Scientist: How does a nanobody grip a site that mixes exposed backbone, charges of both signs and hydrophobic patches? The target is SAP18, a histone deacetylase complex subunit.

Its sequence: MMASLLGSKVEEKQHEPEKPIDREKTCPLLLRVFCNTGRHHSLAEYSRGQVPANELQIYTWMDATLKELTSLVKEVNPEARRKGTFFDFAQVYPEVGGRMGGVGFRMREIGSTCSGQKGADDAKTLASVRFTIGDYMDIAITPPNMRGGGPMMRRMRPF

The starting nanobody: QWQLVESGGGLVQAGGSLRLSCTASGFTFPIDIMGWYRQTAGNEREWVAFISVQGPPIYADSVEGRFTISRDNAKNTVYLQMNSLKPEDTAVYYCAAMNVNILARKYNEYWGQGTPVTVSS

Predicted structure:
Amino acid sequence: MMASLLGSKVEEKQHEPEKPIDREKTCPLLLRVFCNTGRHHSLAEYSRGQVPANELQIYTWMDATLKELTSLVKEVNPEARRKGTFFDFAQVYPEVGGRMGGVGFRMREIGSTCSGQKGADDAKTLASVRFTIGDYMDIAITPPNMRGGGPMMRRMRPF
Amino acid sequence: QWQLVESGGGLVQAGGSLRLSCTASGFTFPIDIMGWYRQTAGNEREWVAFISVQGPPIYADSVEGRFTISRDNAKNTVYLQMNSLKPEDTAVYYCAAMNVNILARKYNEYWGQGTPVTVSS
Repeated sequence: MMASLLGSKVEEKQHEPEKPIDREKTCPLLLRVFCNTGRHHSLAEYSRGQVPANELQIYTWMDATLKELTSLVKEVNPEARRKGTFFDFAQVYPEVGGRMGGVGFRMREIGSTCSGQKGADDAKTLASVRFTIGDYMDIAITPPNMRGGGPMMRRMRPF
Repeated sequence: QWQLVESGGGLVQAGGSLRLSCTASGFTFPIDIMGWYRQTAGNEREWVAFISVQGPPIYADSVEGRFTISRDNAKNTVYLQMNSLKPEDTAVYYCAAMNVNILARKYNEYWGQGTPVTVSS
């Protein structure tokens, strides 16, 4: 029931993993993406109500694959289009039942892709990795010529 | 008390245009996304167009190229310019506002009361 005089109403959206998505009926979600070169952002950059700079906003659905998300990121970052570029995807989410009673953020790797190569994680969907609507996505983008495999490169095998 | 107030609906002939507006007020938290759903008689609501604080917009396939959404963040107002209207666009149009509460891990939607649009053939 709309308690206001204008008949407005409130509907809380529920996350429902593994359901088929009809993209014509289901409103897309806004995915907040934070890219960094060679490494993920530190968790400190997500503390105290802050997020990293240069947020990328992507409209997508829970059935989107990591390959699809990679393509969307490349649309706005031409340097990421170079063959051999790795995209390491991580979910950033609030810690449930946090220590000391405060709220902290945690980061969970969900998979990686590589431009110009097929990979084992390409077909992982946001639903299949149990991504929660509203969580942040942190992407470490590592071009093929970056520092020749220096300490900031944690290589993920395509499988 | 929060409100979403739509205006601009009415009767128009096919091929005509209407401009809807929706102003959000009284919210104690940021509104991350605003936009429109519509509902035809006897059917479920379907999404039409949405736009975030930063843009860009997104459109349903059935309206892309004909409808344009825009947003005035200072006024918390969203607009839907509807051109080349067809009888199939006849519906009640609902303003919607969305808040992402990451700490609660919730994605909340808020709805206006709707503004009817009738497109006659």

Colleague: It has to complement each in the right place. All structures and outcomes here are computed, with no experiment behind them. Numbering is sequential along each chain, not by an antibody scheme. Each round changes the parent, the best binder so far, and only an improvement replaces it.

Scientist: Binder I58 touches target P28 and Y59, and Y107 touches target K13 and I133. E109 pairs backbones with target E11 and forms a salt bridge with K13. Rate I58V+Y107H+E109I as positive, negative or null for affinity.

Colleague: Strongly negative, the predictions say. V58 keeps only target Y59, H107 only I133, and I109 has no steady partner. Losing the grip on the target's E11–K13 stretch may matter most.

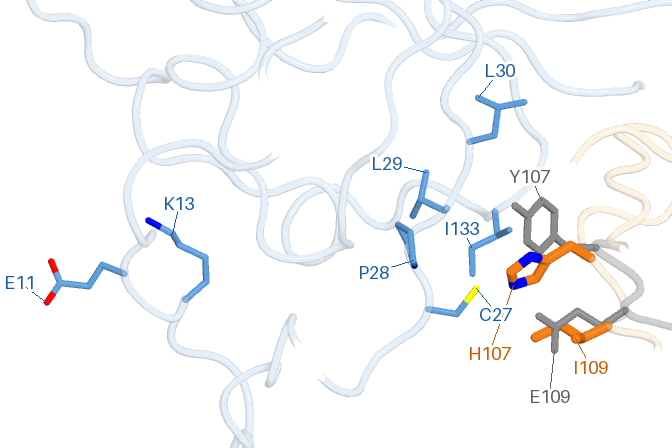
Y107H+E109I near target E11, K13 and I133, with old side chains gray, new ones orange and target residues blue. Only one of the repeated predictions is pictured each time, with dashes for its possible hydrogen bonds; the discussion ignores those that don't recur across predictions.

Scientist: Binder S52 hydrogen-bonds to target Q57 and Y59. R105 lies against target Y93 and P94, hydrogen-bonds to T132 and bridges to D135. Is the interaction likely to be reinforced by S52R+I58T+R105Y?

Colleague: No, it is predicted to be badly undermined. No reliable pose emerges, so the changes cannot be separated, though tyrosine lacks the charge for that bridge.

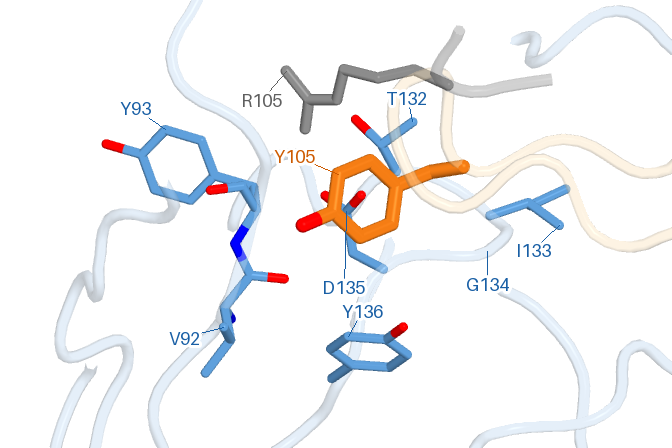
R105Y overlaid on the parent's pose, near target Y93, T132 and D135.

Scientist: Binder I102 nestles among target P94, F105, G134, D135 and Y136. Does I102T+R105V+E109N make the binder stick better?

Colleague: No, predicted binding is far worse, and the placement is uncertain. Removing both salt bridges while making a hydrophobic contact polar is probably too costly.

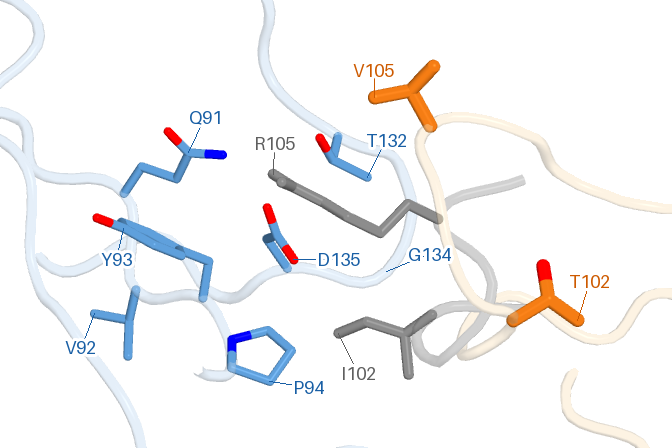
R105V+I102T near target Y93, P94 and D135.

Scientist: Back at the contacts with target Q57, Y59 and D135, rate S52T+I58T+R105S as a modification to binding.

Colleague: Very harmful, by prediction, with no dependable pose. Serine is presumably too short, and lacks the charge, to stand in for arginine, but either threonine could contribute.

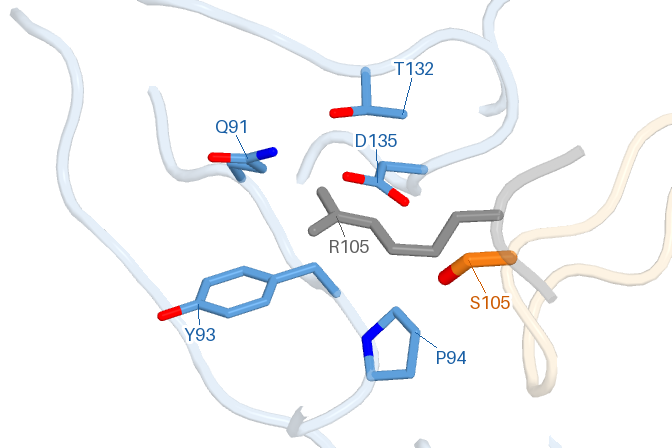
R105S overlaid on the parent's pose, near target Y93, T132 and D135.

Scientist: Beside R105, binder K106 forms a salt bridge with target E12. Estimate whether R105W+K106R improves, impairs or maintains binding.

Colleague: It is expected to impair binding severely, and the pose is unresolved. K106R preserves its charge, so suspicion falls on the bulky, neutral tryptophan.

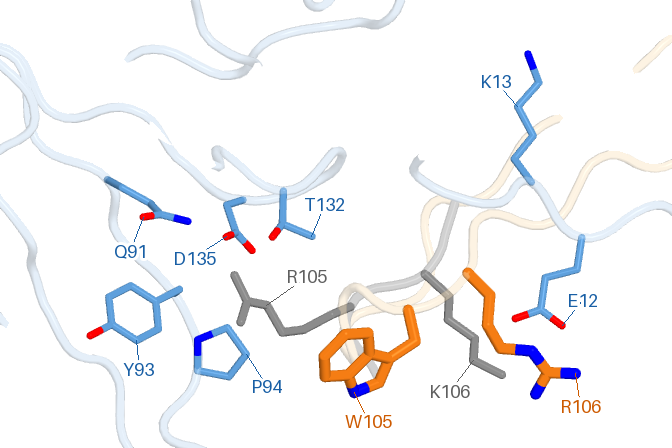
R105W+K106R overlaid on the parent's pose, near target E12, Y93 and D135.

Scientist: Binder Y107 and E109 both contact target K13. What is the expected outcome of Y107L+E109N relative to the parent?

Colleague: Binding is predicted to be impaired. L107 retains target I133, but neither new residue holds K13, and the backbone bond to E11 disappears. That stretch probably loosens.

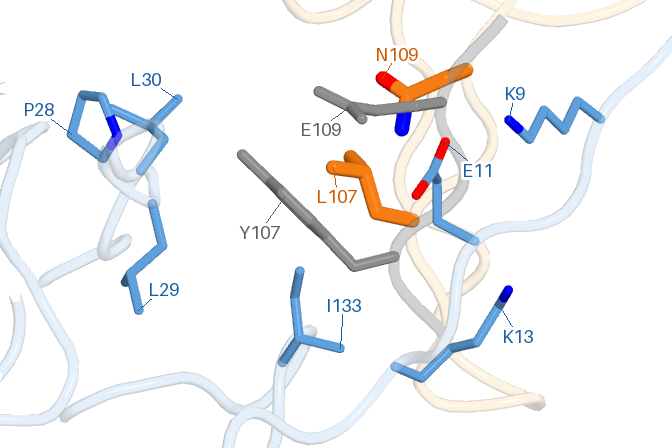
Y107L+E109N near target E11, K13 and I133.

Scientist: Binder Y110 rests on target V10, while R105 and E109 supply salt bridges. Is R105I+E109Y+Y110Q positive, negative or null for affinity?

Colleague: Strongly negative in the predictions. Without a trustworthy pose, I can only infer that the missing charges contribute.

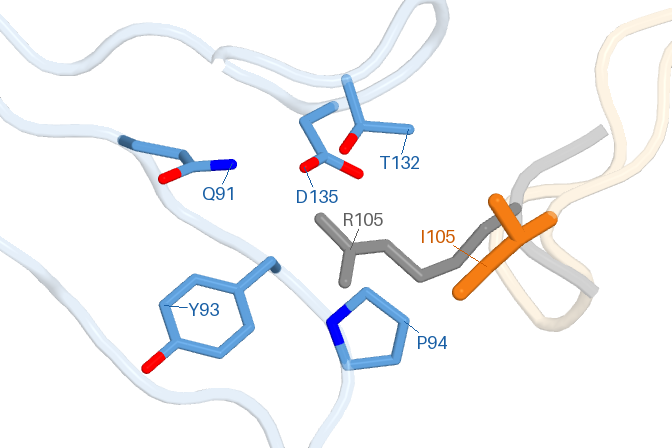
R105I overlaid on the parent's pose, near target Y93, P94 and D135.

Scientist: Binder F50 touches target C27, I102 the patch around target Y136, and L103 target V103. Is F50Y+I102Y+L103W likely to reinforce the interaction?

Colleague: No, the modelled interaction is greatly undermined, with no convincing placement. Every side chain grows, so crowding is plausible.

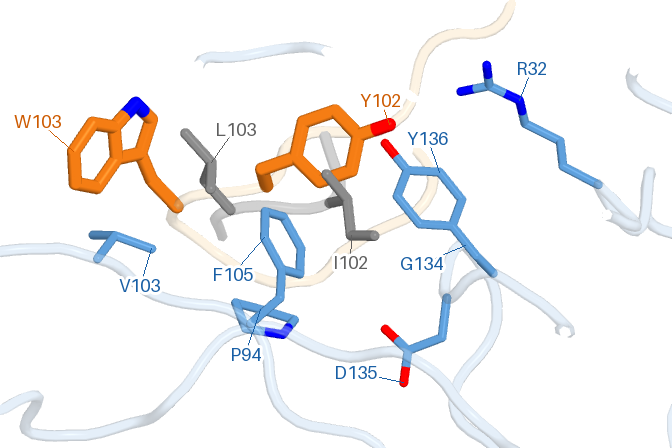
I102Y+L103W overlaid on the parent's pose, near target V103, F105 and Y136.

Scientist: Binder Q54 touches target Q57, I58 meets target P28 and Y59, and N108 only grazes target E11 and E12. Does Q54L+I58V+N108W make it stick better?

Colleague: Yes, predicted binding improves, and this becomes the parent. L54 and V58 keep the same partners, while W108 spreads over target M1, V10, E11 and E12. The broad ring may explain the gain, though its effect is not isolated.

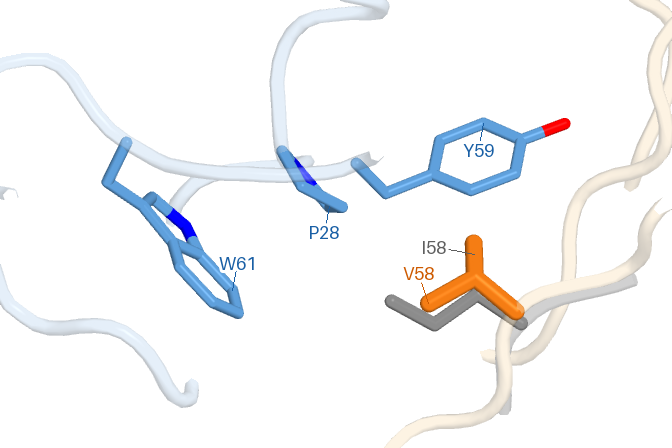
I58V near target P28, Y59 and W61.

Scientist: Binder L54 touches target Q57, Y107 now pairs backbones with target K13, and E109 still bridges to that lysine. How does L54K+Y107L+E109Y rate?

Colleague: Very harmful to predicted binding. The backbone bonds survive and K54 still meets target Q57, but the salt bridge and the contact from 107 to target I133 vanish. Backbone pairing alone seems insufficient.

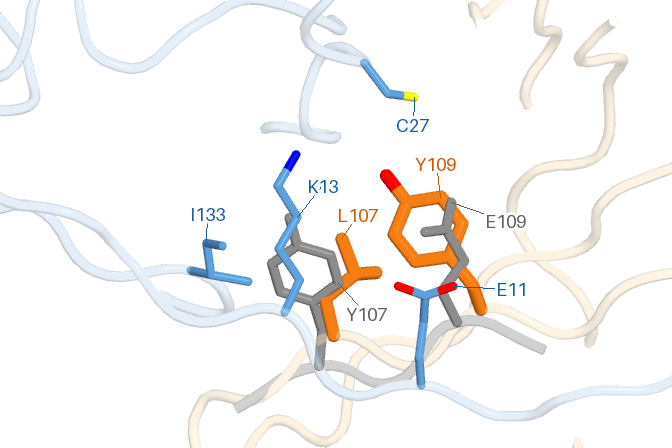
E109Y+Y107L near target E11, K13 and I133.

Scientist: Binder P56 hydrogen-bonds through its backbone to target Y59, and I102 sits against target P94, F105 and G134 through Y136. Does P56V+I102V improve, impair or maintain binding?

Colleague: It is predicted to improve it, and both changes carry forward. V56 keeps the bond and adds packing against target Q57 and Y59, while V102 retains only target F105 and Y136. The added packing may outweigh those losses, but neither change earns sole credit.

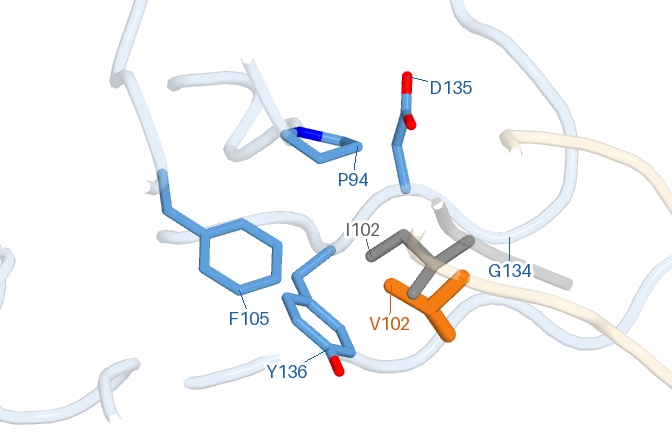
I102V near target P94, F105 and Y136.

Scientist: Binder I51 skims target Y59, L54 touches target Q57, and Y107 holds target K13 and I133. What is expected of I51M+L54F+Y107F relative to the parent?

Colleague: Weaker predicted binding. M51 and F54 keep their predecessors' contacts, but F107 loses both packing and backbone bonding with target K13. That may contribute, although contacts alone cannot settle the cause.

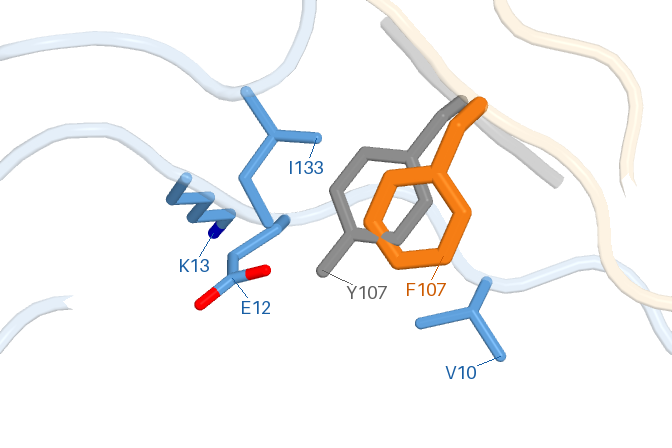
Y107F near target K13 and I133.

Scientist: Binder I33 touches target L30, R105 bridges to target D135, and Y110 covers target V10. Rate I33L+R105N+Y110F for affinity.

Colleague: Negative, by prediction. L33 adds target Y59 and F110 keeps V10. N105 still hydrogen-bonds to target T132 but loses Y93, P94 and D135, suggesting that arginine's reach and charge matter beyond that bond.

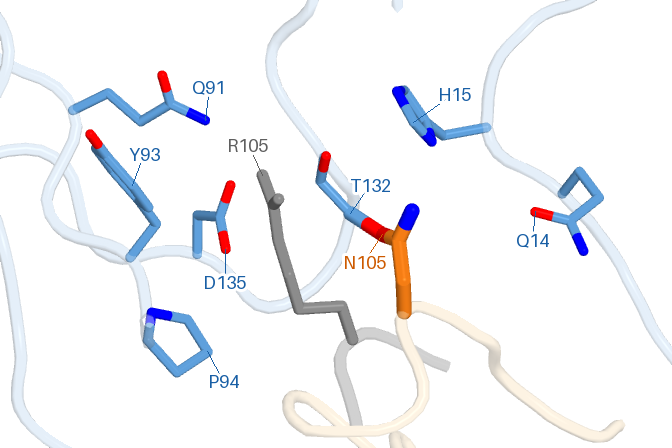
R105N near target Y93, T132 and D135.

Scientist: Binder V58 lies against target P28 and Y59, and R105 engages target T132 and D135. Is V58P+R105K likely to reinforce the interaction?

Colleague: No, it is expected to be severely undermined, and no clear pose remains. Lysine keeps the charge but may miss arginine's hydrogen-bond geometry. Proline could also distort the binder's backbone.

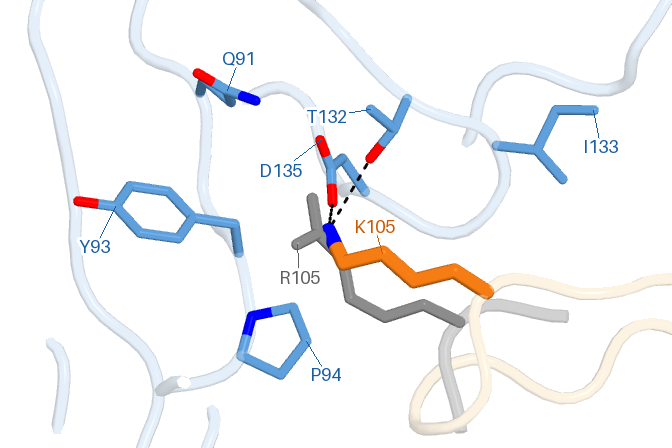
R105K near target Y93, T132 and D135.

Scientist: Binder V58 touches target P28 and Y59, W108 covers target V10 and E12, and E109 bridges to target K13. Does V58I+W108T+E109V help it stick?

Colleague: No, modelled binding gets worse. I58 keeps the same partners, T108 touches only target E12, and V109 keeps just the backbone bond to E11. The lost ring and salt bridge are the likely costs.

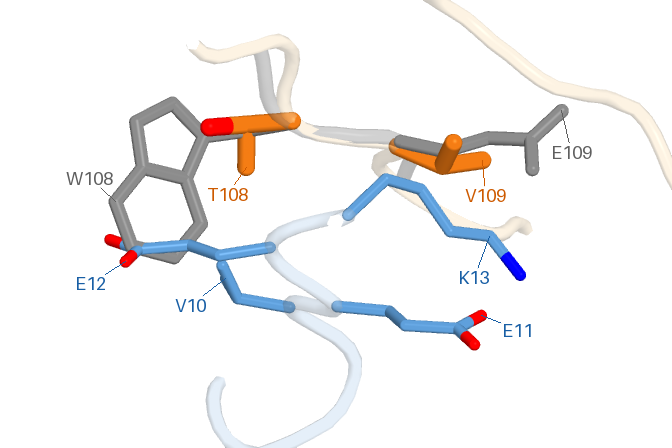
E109V+W108T near target V10, E11, E12 and K13.

Scientist: Binder E109 also sits near the like-charged target E11. With I51 hardly reaching target Y59 and W108 against target V10 and E12, rate I51R+W108R+E109R.

Colleague: Very harmful, the predictions say. R109 bridges to target E11 but gives up K13 and the backbone bond, while R108 and R51 scarcely engage. The new charge pair apparently cannot repay those losses.

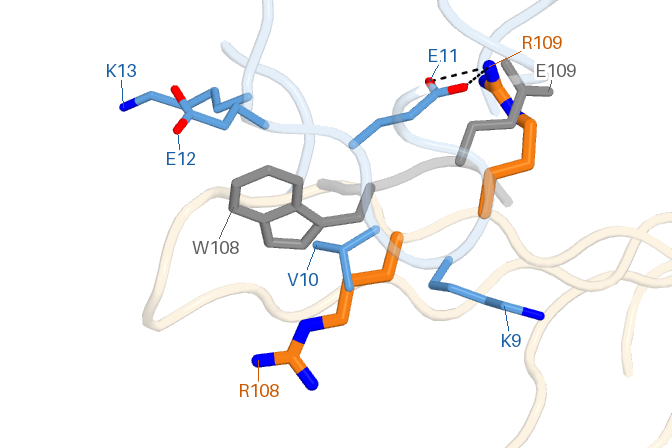
E109R+W108R near target V10, E11 and K13.

Scientist: Binder L103 now touches target F105, and Y107 holds target K13 and I133. Estimate the effect of L103I+Y107H on binding.

Colleague: It roughly maintains predicted binding, so the parent stays. I103 keeps target F105, and H107 keeps I133 while trading K13 for E11. Binder K106 loses its bridge to target E12, which suggests that bridge is dispensable here.

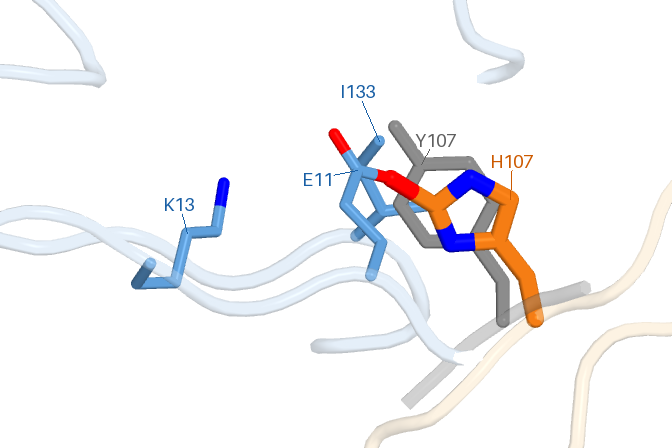
Y107H near target E11, K13 and I133.

Scientist: Binder L54 touches target Q57, V102 target F105 and Y136, and Y110 target V10. Report the expected outcome of L54I+V102Y+Y110Q relative to the parent.

Colleague: Predicted binding is impaired. I54 keeps target Q57, Y102 exchanges target F105 for R32 and G134, and Q110 leaves V10 and merely brushes S8. Poorer hydrophobic packing is a plausible reason.

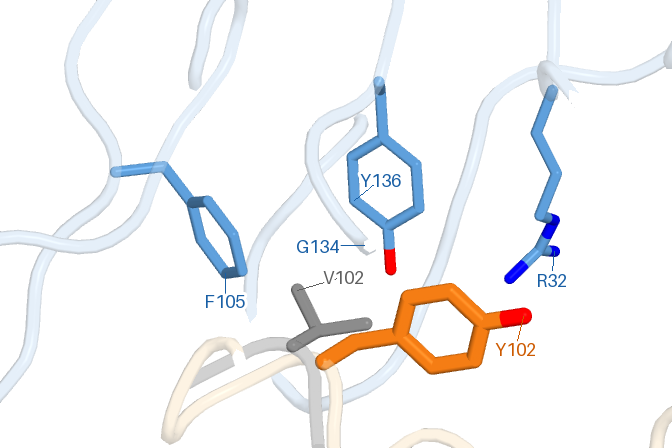
V102Y near target R32, F105, G134 and Y136.

Scientist: Which design comes out best?

Colleague: The one carrying Q54L+P56V+I58V+I102V+N108W. It is predicted to bind far better than the start, with a confidently modelled interface.

Its sequence: QWQLVESGGGLVQAGGSLRLSCTASGFTFPIDIMGWYRQTAGNEREWVAFISVLGVPVYADSVEGRFTISRDNAKNTVYLQMNSLKPEDTAVYYCAAMNVNVLARKYWEYWGQGTPVTVSS

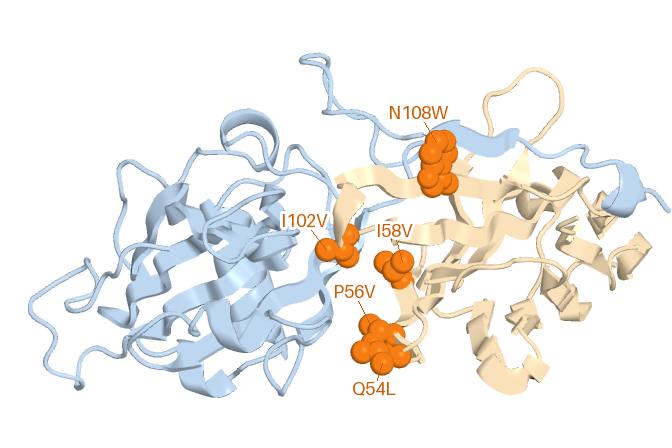
The final complex, with the target pale blue, the binder pale orange and side chains that differ from the start as orange spheres.

Scientist: So what does this target want from a binder?

Colleague: The predictions favor arginine at binder position 105, reaching target Y93, P94, T132 and D135, and glutamate at 109, pairing with target E11's backbone and K13's charge. Every round replacing either fares worse, though always alongside other changes.

They also favor aromatic rings along target V10 to K13: tryptophan at binder 108, tyrosine at 110, and tyrosine, or perhaps histidine, at 107. Modest aliphatic side chains suit binder 54, 56 and 58, facing target Q57, Y59 and P28, and binder 102 and 103, facing target F105. Binder W47 grips the loop around target T26, but no round tests it.

Avoid removing or reversing the charges at 105 and 109, enlarging 102 and 103 into aromatics, or trading the rings beside target V10 for polar side chains.